Interviewer: The target is a group II intron maturase-specific domain-containing protein from Pseudomonadota, and the sequence here may be just one domain of it. Maturases help group II introns splice. The binder is a nanobody of 117 residues. What does the site look like?

Designer: It is mostly a helical surface, with a neighboring loop toward the end of the target chain. No binding was measured: the structures and the effects of every mutation are computed by a structure prediction model, so whether any of these designs really binds is unknown.

Interviewer: Here are the two chains, each numbered sequentially from its first residue.

Target sequence: MRLKLKNVNEWARLVRNKYSLSYIWELFCAKLEGHIRYFGVSFNIERVKVFVNKAVLTLFKWLNRRSQRKSFNWEQFSLFIGKNPLPKIKVHHPLF

Starting nanobody, the first parent sequence: QVQLQESGGGLVQPGGSLRLSCAASGSTISDYFVGWYRQAPGKQREPVAISTYDDYTYYAEPVKGRFTISRDNAQNKVYLQMNSLKPEDTAVYYCWLFDALYSSQSWGQGTQVTVSS

This is the structural model for those sequences.
């Protein structure tokens, strides 16, 4: 399974008004964990780091634009990440 | 273990300009969210401008159109160009670096910006 930034962008746009922040974050972390596990052979850790940081920015951009819920600014987002950390990078690849 | 050092602060009249600089060492800024926060006396520290590695920028509403963030990945520096300064921009400005993967932040020691007649 390959997660691309384009798919994260489309997903975040669609779900930003459907679910609570906590649930969106849970789903987002699950997507990232799957991506990290899938690319452990195909990507070095630096590329995974860049992807994760870009994906987080993409999610923030859409959360900051919630039309039906209170807008989510950077201060609130950074505090939230501190209390709800992203999955740790560990090279997981079932070579066989 | 990233170290951040700000410079370029000072006293300026309303309507004036300043350019803040932040030198990073211990790691490259190319992989991080970088930016500037400020803290006025008696207030909480607040974000001013944030830059990423793909030219996306975020600006706080009070500074949009007046402030410009930029980075120089080759020199490992972040800049904040502040134009049309107002007294309400008076604060200590902090260089900031965030690694979302590890949920870690790095802060500089701050540089004072004072906008006064």
């Amino acid at each position: 399974m390959r997660l691309k930034l384009k798919n994260v962008n489309e997903w975040a746009r669609l779900v930003r008004n459907k679910y609570s922040l906590s649930y969106i974050w849970e789903l987002f972390c699950a997507k990232l964990e799957g991506h990290i596990r899938y690319f452990g052979v195909s990507f070095n850790i630096e590329r995974v780091k860049v992807f994760v940081n870009k994906a987080v920015l993409t999610l923030f951009k859409w959360l900051n634009r919630r039309s039906q819920r209170k807008s989510f600014n950077w201060e609130q987002f950074s505090l939230f990440i501190g209390k709800n950390p992203l999955p740790k990078i560990k090279v997981h690849h079932p070579l066989f | 273990q990233v170290q951040l050092q700000e410079s370029g602060g000072g006293l300026v009249q309303p309507g004036g300009s300043l350019r803040l600089s932040c030198a990073a060492s211990g790691s490259t800024i190319s992989d991080y969210f970088v930016g500037w926060y400020r803290q006025a006396p008696g207030k909480q520290r607040e974000p001013v401008a944030i830059s990423t590695y793909d030219d996306y920028t975020y600006y706080a509403e009070p500074v949009k159109g007046r402030f410009t963030i930029s980075r120089d990945n080759a020199q490992n520096k972040v800049y904040l160009q502040m134009n049309s300064l107002k007294p309400e921009d008076t604060a200590v400005y902090y260089c900031w670096l965030f690694d979302a993967l590890y949920s870690s932040q790095s802060w500089g020691q701050g540089t004072q910006v004072t906008v006064s007649s």

Which features of the target matter for reading the mutations?

Designer: On the target's helices, V56, L57, F60 and W74 offer greasy and aromatic surface, while K49, K54 and K61 carry positive charge. The loop runs from P85 to I89. For the starting nanobody the model gives no trustworthy pose, so its contacts can't be read.

Interviewer: Start with S103D, in CDR3. What does it do?

Designer: S103 is a small polar residue whose partners are unknown in this parent sequence. With aspartate there, predicted affinity falls, and the parent sequence stays. The variant has no reliable pose either, so the contacts don't explain the drop.

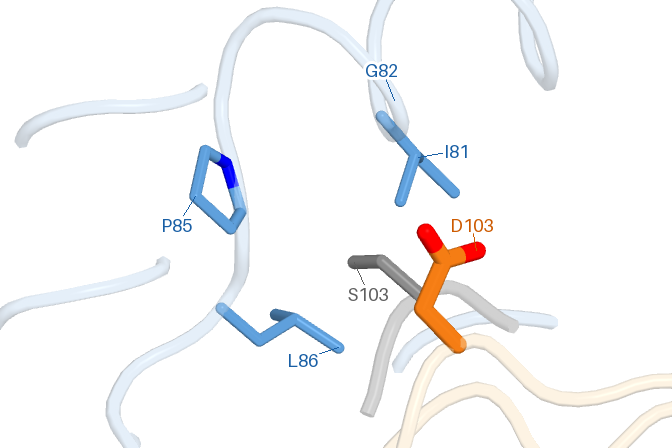
S103D, with the old side chain in gray, the new one in orange and the target's I81, G82, P85 and L86 in blue. In every panel, a dashed line is a polar contact in that particular model; a bond that most other predictions lack is treated as absent in the text.

Interviewer: Now Y32H in CDR1 together with Y56R in CDR2. Two tyrosines go.

Designer: Neither tyrosine has a readable contact beforehand. The double variant is expected to be a weaker binder, so neither mutation is kept. Its pose is uncertain too. One possible reason is that arginine at 56 adds positive charge near a lysine-rich surface, but the pair can't be separated.

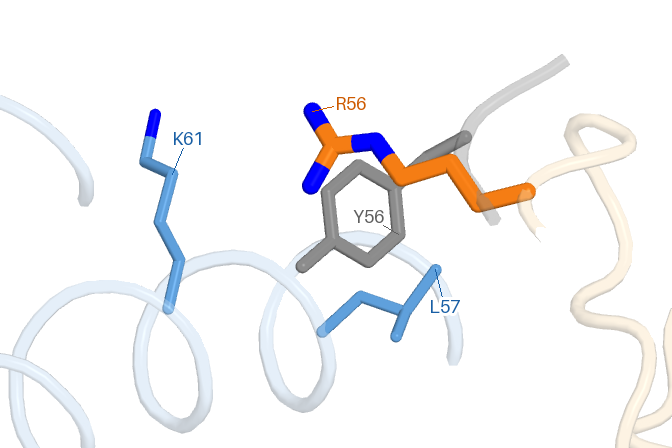
Y56R, shown with the target's L57 and K61.

Interviewer: What about D99L plus A100M, side by side in CDR3?

Designer: Here an acid becomes greasy and a tiny side chain becomes a long one, again with no known starting contacts. Predicted affinity falls, and the parent sequence is unchanged. No dependable contacts emerge. Losing the negative charge at 99 may hurt beside a positively charged target, though A100M could equally be responsible.

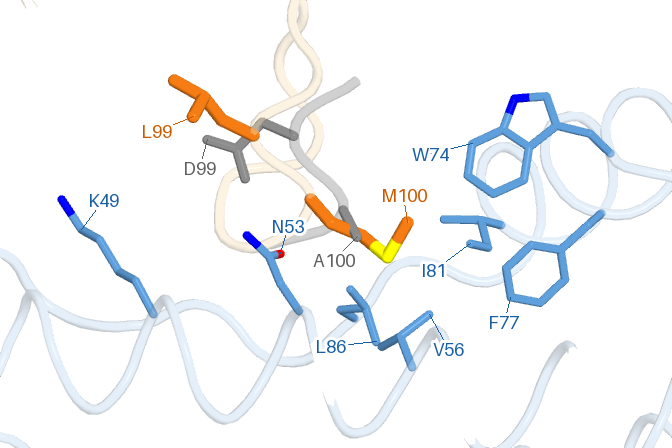
D99L and A100M, shown with the target's K49, N53, V56, W74, F77, I81 and L86.

Interviewer: F33Y in CDR1 with D99S in CDR3 keeps an aromatic ring and a small polar group. Is that gentler?

Designer: It looks gentler on paper, and the old contacts are still unknown. Even so, this variant is expected to be a weaker binder than the parent sequence, which remains in place. The model doesn't settle on a pose. Serine, like leucine, lacks aspartate's charge, which may matter, but F33Y shares the blame.

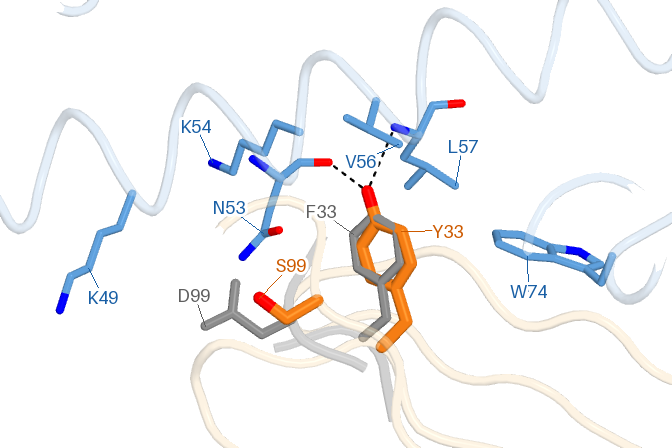
F33Y and D99S, shown with the target's K49, N53, K54, V56, L57 and W74.

Interviewer: T52S, in CDR2, trims one methyl group. Does it register?

Designer: T52 has no readable partner at this stage. Predicted affinity stays about level, and the parent sequence is retained. The variant's contacts are unclear as well; the likely reason for so little effect is simply that serine and threonine are so alike.

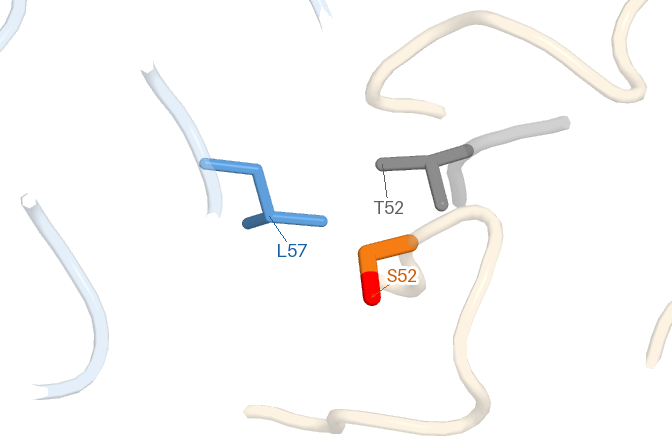
T52S, shown with the target's L57.

Interviewer: Y58L in CDR2 and A100F in CDR3 come next, one losing a ring and the other gaining one.

Designer: Both old residues are unplaced in the parent sequence. Predicted affinity falls with the pair, so it is not carried forward. No contacts can be assigned. Phenylalanine is far bulkier than alanine, and crowding at 100 is one plausible cause; losing the tyrosine at 58 is another.

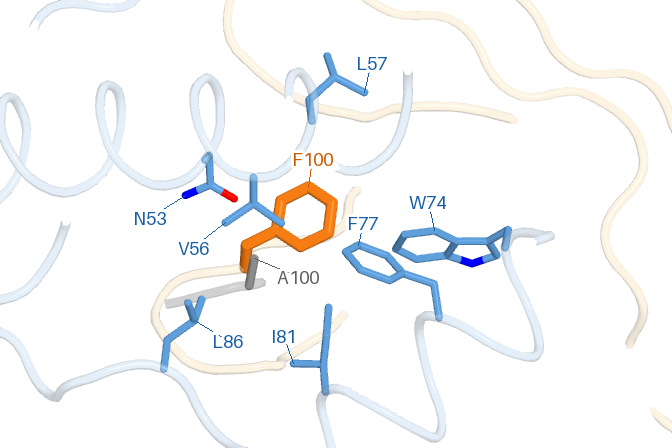
A100F, shown with the target's N53, V56, L57, W74, F77, I81 and L86.

Interviewer: Y56W in CDR2 with L101A in CDR3: a larger aromatic at one position, a smaller side chain at the other.

Designer: Y56 and L101 both start without known contacts. This variant is expected to be a stronger binder, and it becomes the new parent sequence. It also has a pose that can be read: W56 lies against the target's F60 and K61, and A101 sits against K49 and V52. Tryptophan's broad ring suits an aromatic neighbor, and alanine takes little room, but the gain belongs to the pair.

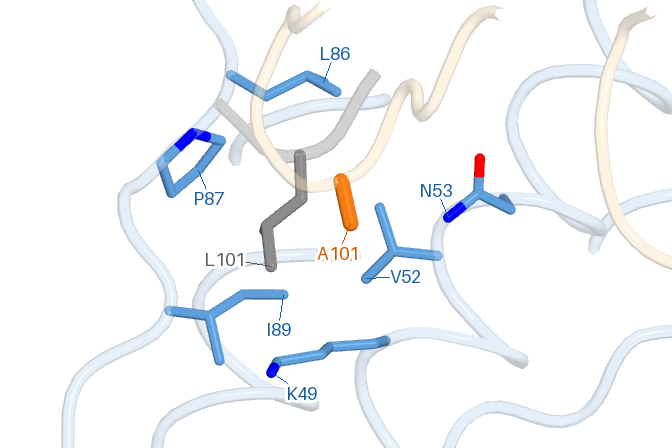
L101A, shown with the target's K49, V52, N53, L86, P87 and I89.

Interviewer: With contacts to read, try D31S in CDR1. What does D31 do?

Designer: It rests on the target's V50 and K54 and forms a salt bridge with K54. Replacing it with serine leaves predicted affinity essentially unchanged, so D31 stays in the parent sequence. S31 keeps V50 but loses K54. That salt bridge therefore seems to contribute little.

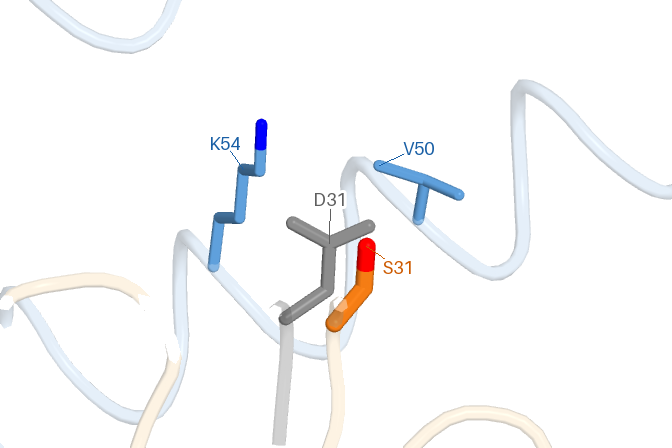
D31S, shown with the target's V50 and K54.

Interviewer: Then F33L in CDR1 with Y102R in CDR3?

Designer: F33 packs against the target's V56, L57 and W74, while Y102 touches K49. Predicted affinity falls when both change, and the parent sequence holds. The pose is no longer dependable. Leucine has no ring to offer W74, and arginine brings positive charge toward a lysine; either could contribute.

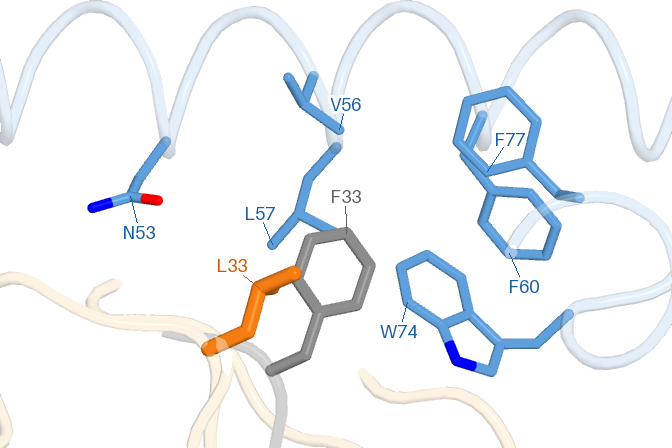
F33L, shown with the target's N53, V56, L57, F60, W74 and F77.

Interviewer: D99Y and S103T, both in CDR3. What is at stake?

Designer: D99 hydrogen-bonds to the target's N53, while S103 only grazes I81. The double variant is expected to be a weaker binder, so both residues are kept. Its new contacts can't be read. Tyrosine, like the other replacements at 99, removes the negative charge, a likely cost, though S103T isn't tested separately.

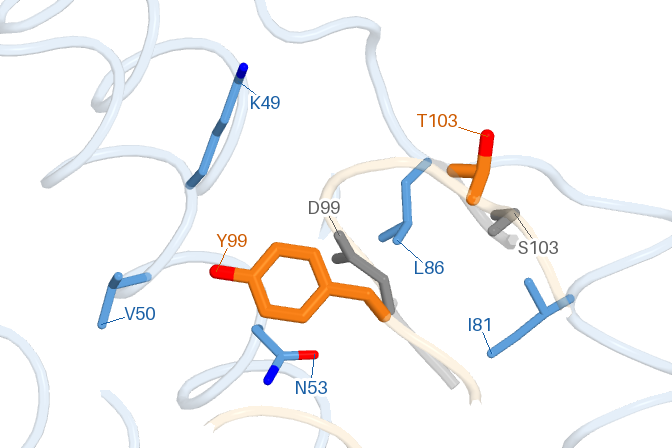
D99Y and S103T, shown with the target's K49, V50, N53, I81 and L86.

Interviewer: T52Y in CDR2 with F98L in CDR3 makes one side chain much larger and takes a ring from the other.

Designer: T52 packs on the target's L57, and F98 on W74 and I81. Predicted affinity falls for the combination, and the parent sequence goes on unaltered. The model loses a confident placement. Tyrosine may be too big where threonine fits, and leucine gives up aromatic contact; the two effects remain tangled.

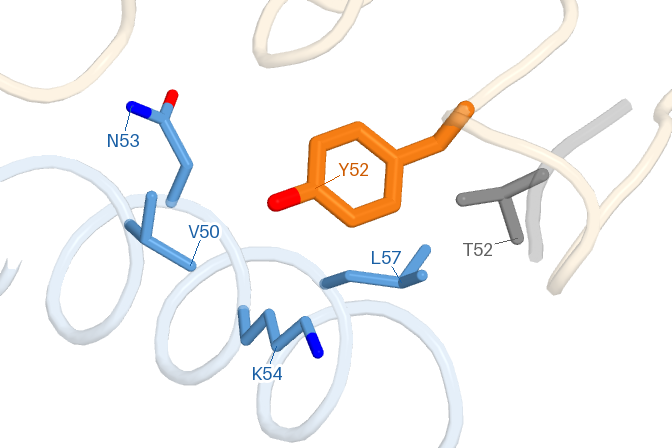
T52Y, shown with the target's V50, N53, K54 and L57.

Interviewer: Y32L in CDR1 and Y53P in CDR2 take away two tyrosines that now have visible partners.

Designer: Y32 packs on the target's N53, and Y53 on K54 and L57. Yet the variant is expected to be a stronger binder, and both mutations enter the parent sequence. Directly, contact shrinks: L32 just brushes N53, and P53 keeps L57 but not K54. Elsewhere, the binder's D54 now packs on L57, and its D99 gains a salt bridge with K49. The benefit may come from those gains, but the pair can't be split.

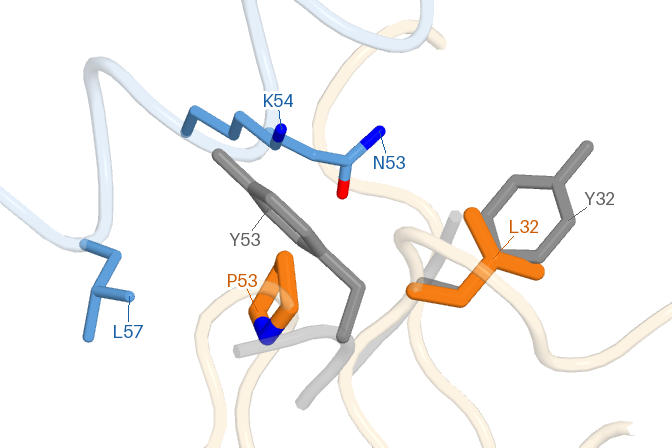
Y32L and Y53P, with the old binder laid onto the new pose, shown with the target's N53, K54 and L57.

Interviewer: I50K, alone in CDR2, swaps a greasy side chain for a charged one. What does I50 touch?

Designer: It packs against the target's W74. With lysine, predicted affinity drops sharply, and I50 remains in the parent sequence. No reliable contacts survive. The probable reason is that a charged side chain is a poor replacement for a greasy one against tryptophan.

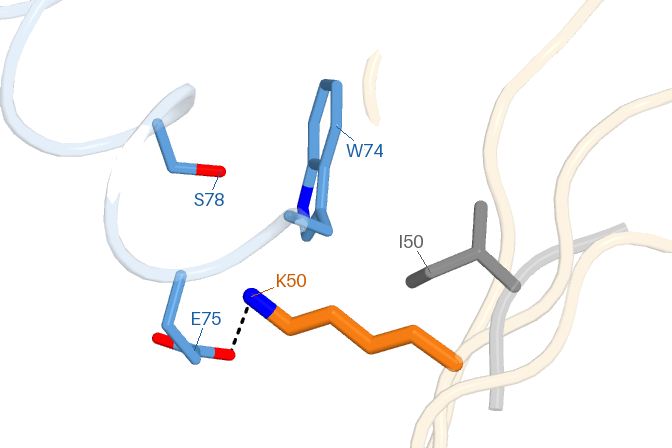
I50K, shown with the target's W74, E75 and S78.

Interviewer: F33D in CDR1 plus D54W in CDR2 exchanges aromatic for acid and acid for aromatic.

Designer: F33 packs on the target's N53, V56, L57 and W74. D54 packs on L57 and makes a salt bridge with K61. This variant is expected to be a much weaker binder, so the parent sequence stands. Its pose is uncertain. An acid suits greasy surface badly, and tryptophan can't replace D54's charge; the result doesn't say which loss is greater.

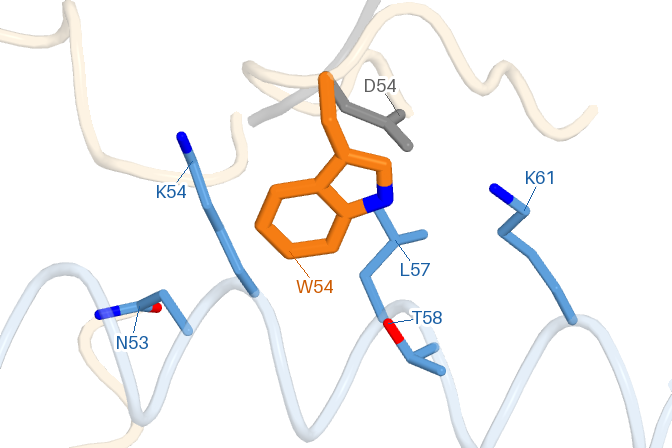
D54W, with the variant laid onto the earlier design's pose, shown with the target's N53, K54, L57, T58 and K61.

Interviewer: D99S now appears by itself. What does D99 hold?

Designer: It packs on the target's K49, forms a salt bridge with it, and hydrogen-bonds to N53. Predicted affinity falls steeply with serine, and D99 is kept. The variant's contacts can't be trusted. Because serine is polar but uncharged, the missing charge opposite K49 is the likeliest reason.

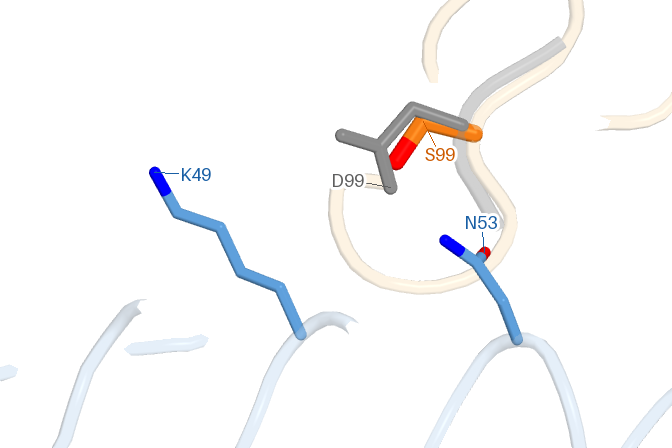
D99S, shown with the target's K49 and N53.

Interviewer: And S103D again, this time in the current parent sequence?

Designer: S103 makes only slight contact with the target's P85 and L86. Here predicted affinity rises strongly, and D103 joins the parent sequence. It packs on P85, L86 and K88, and its side chain hydrogen-bonds to the backbone of L86. Y37 also gains a hydrogen bond to S78, W56 reaches W74, and A101 makes a backbone-to-backbone hydrogen bond with I89. Aspartate's extra polar reach and charge near K88 plausibly help. The same mutation looks unfavorable in the starting nanobody, so its value depends on the surrounding sequence.

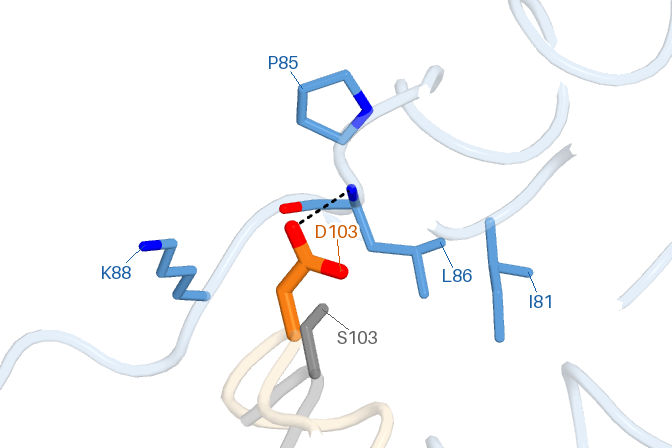
S103D in the later parent sequence, shown with the target's I81, P85, L86 and K88.

Interviewer: Which design is best overall?

Designer: The one carrying Y32L, Y53P, Y56W, L101A and S103D. It is expected to be a much stronger binder than the starting nanobody, although its modelled interface is only moderately confident.

Best design: QVQLQESGGGLVQPGGSLRLSCAASGSTISDLFVGWYRQAPGKQREPVAISTPDDWTYYAEPVKGRFTISRDNAQNKVYLQMNSLKPEDTAVYYCWLFDAAYDSQSWGQGTQVTVSS

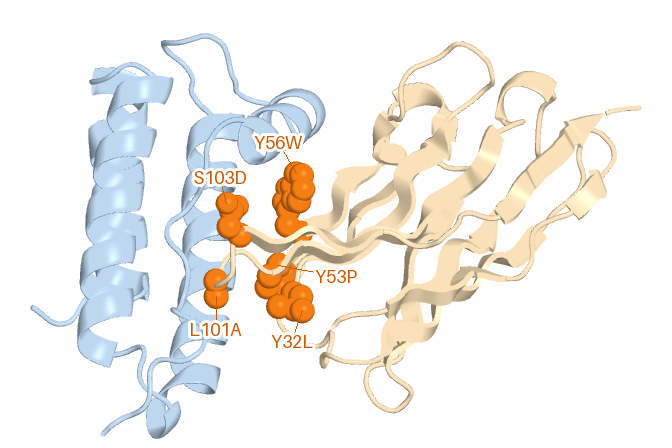
The whole final complex, with the target in pale blue, the binder in pale orange and the side chains that differ from the start as orange spheres.

Interviewer: So what does this target want from a binder?

Designer: The predictions favor a greasy center, with acids placed to meet particular lysines and the loop. I50 should stay greasy against the target's W74; lysine there is strongly disfavored. F33 appears to want an aromatic ring over V56, L57 and W74, and F98 probably does too, but their replacements were always tested in pairs. W56, which spans F60, K61 and W74, is favored alongside A101.

Interviewer: And the charged positions?

Designer: D99 is the clearest: keep the acid facing K49 and N53, since the serine variant on its own is much weaker in the predictions. D54 likely helps through K61, with less certainty. D103 is favored against the P85 to K88 stretch, but only in the later sequence. D31 seems free to change to serine.

Interviewer: What should a designer avoid?

Designer: The predictions advise against removing the acid at 99 or putting a charge at 50. Bulk at 52 or 100 and positive charge at 56 or 102 are also suspect, though each was tested with a second mutation. T52 accepts serine, and small residues at 100 and 101 fit the best model. L32 and P53 are favored together, despite touching less than the tyrosines they replace, so more contact at one position isn't always better.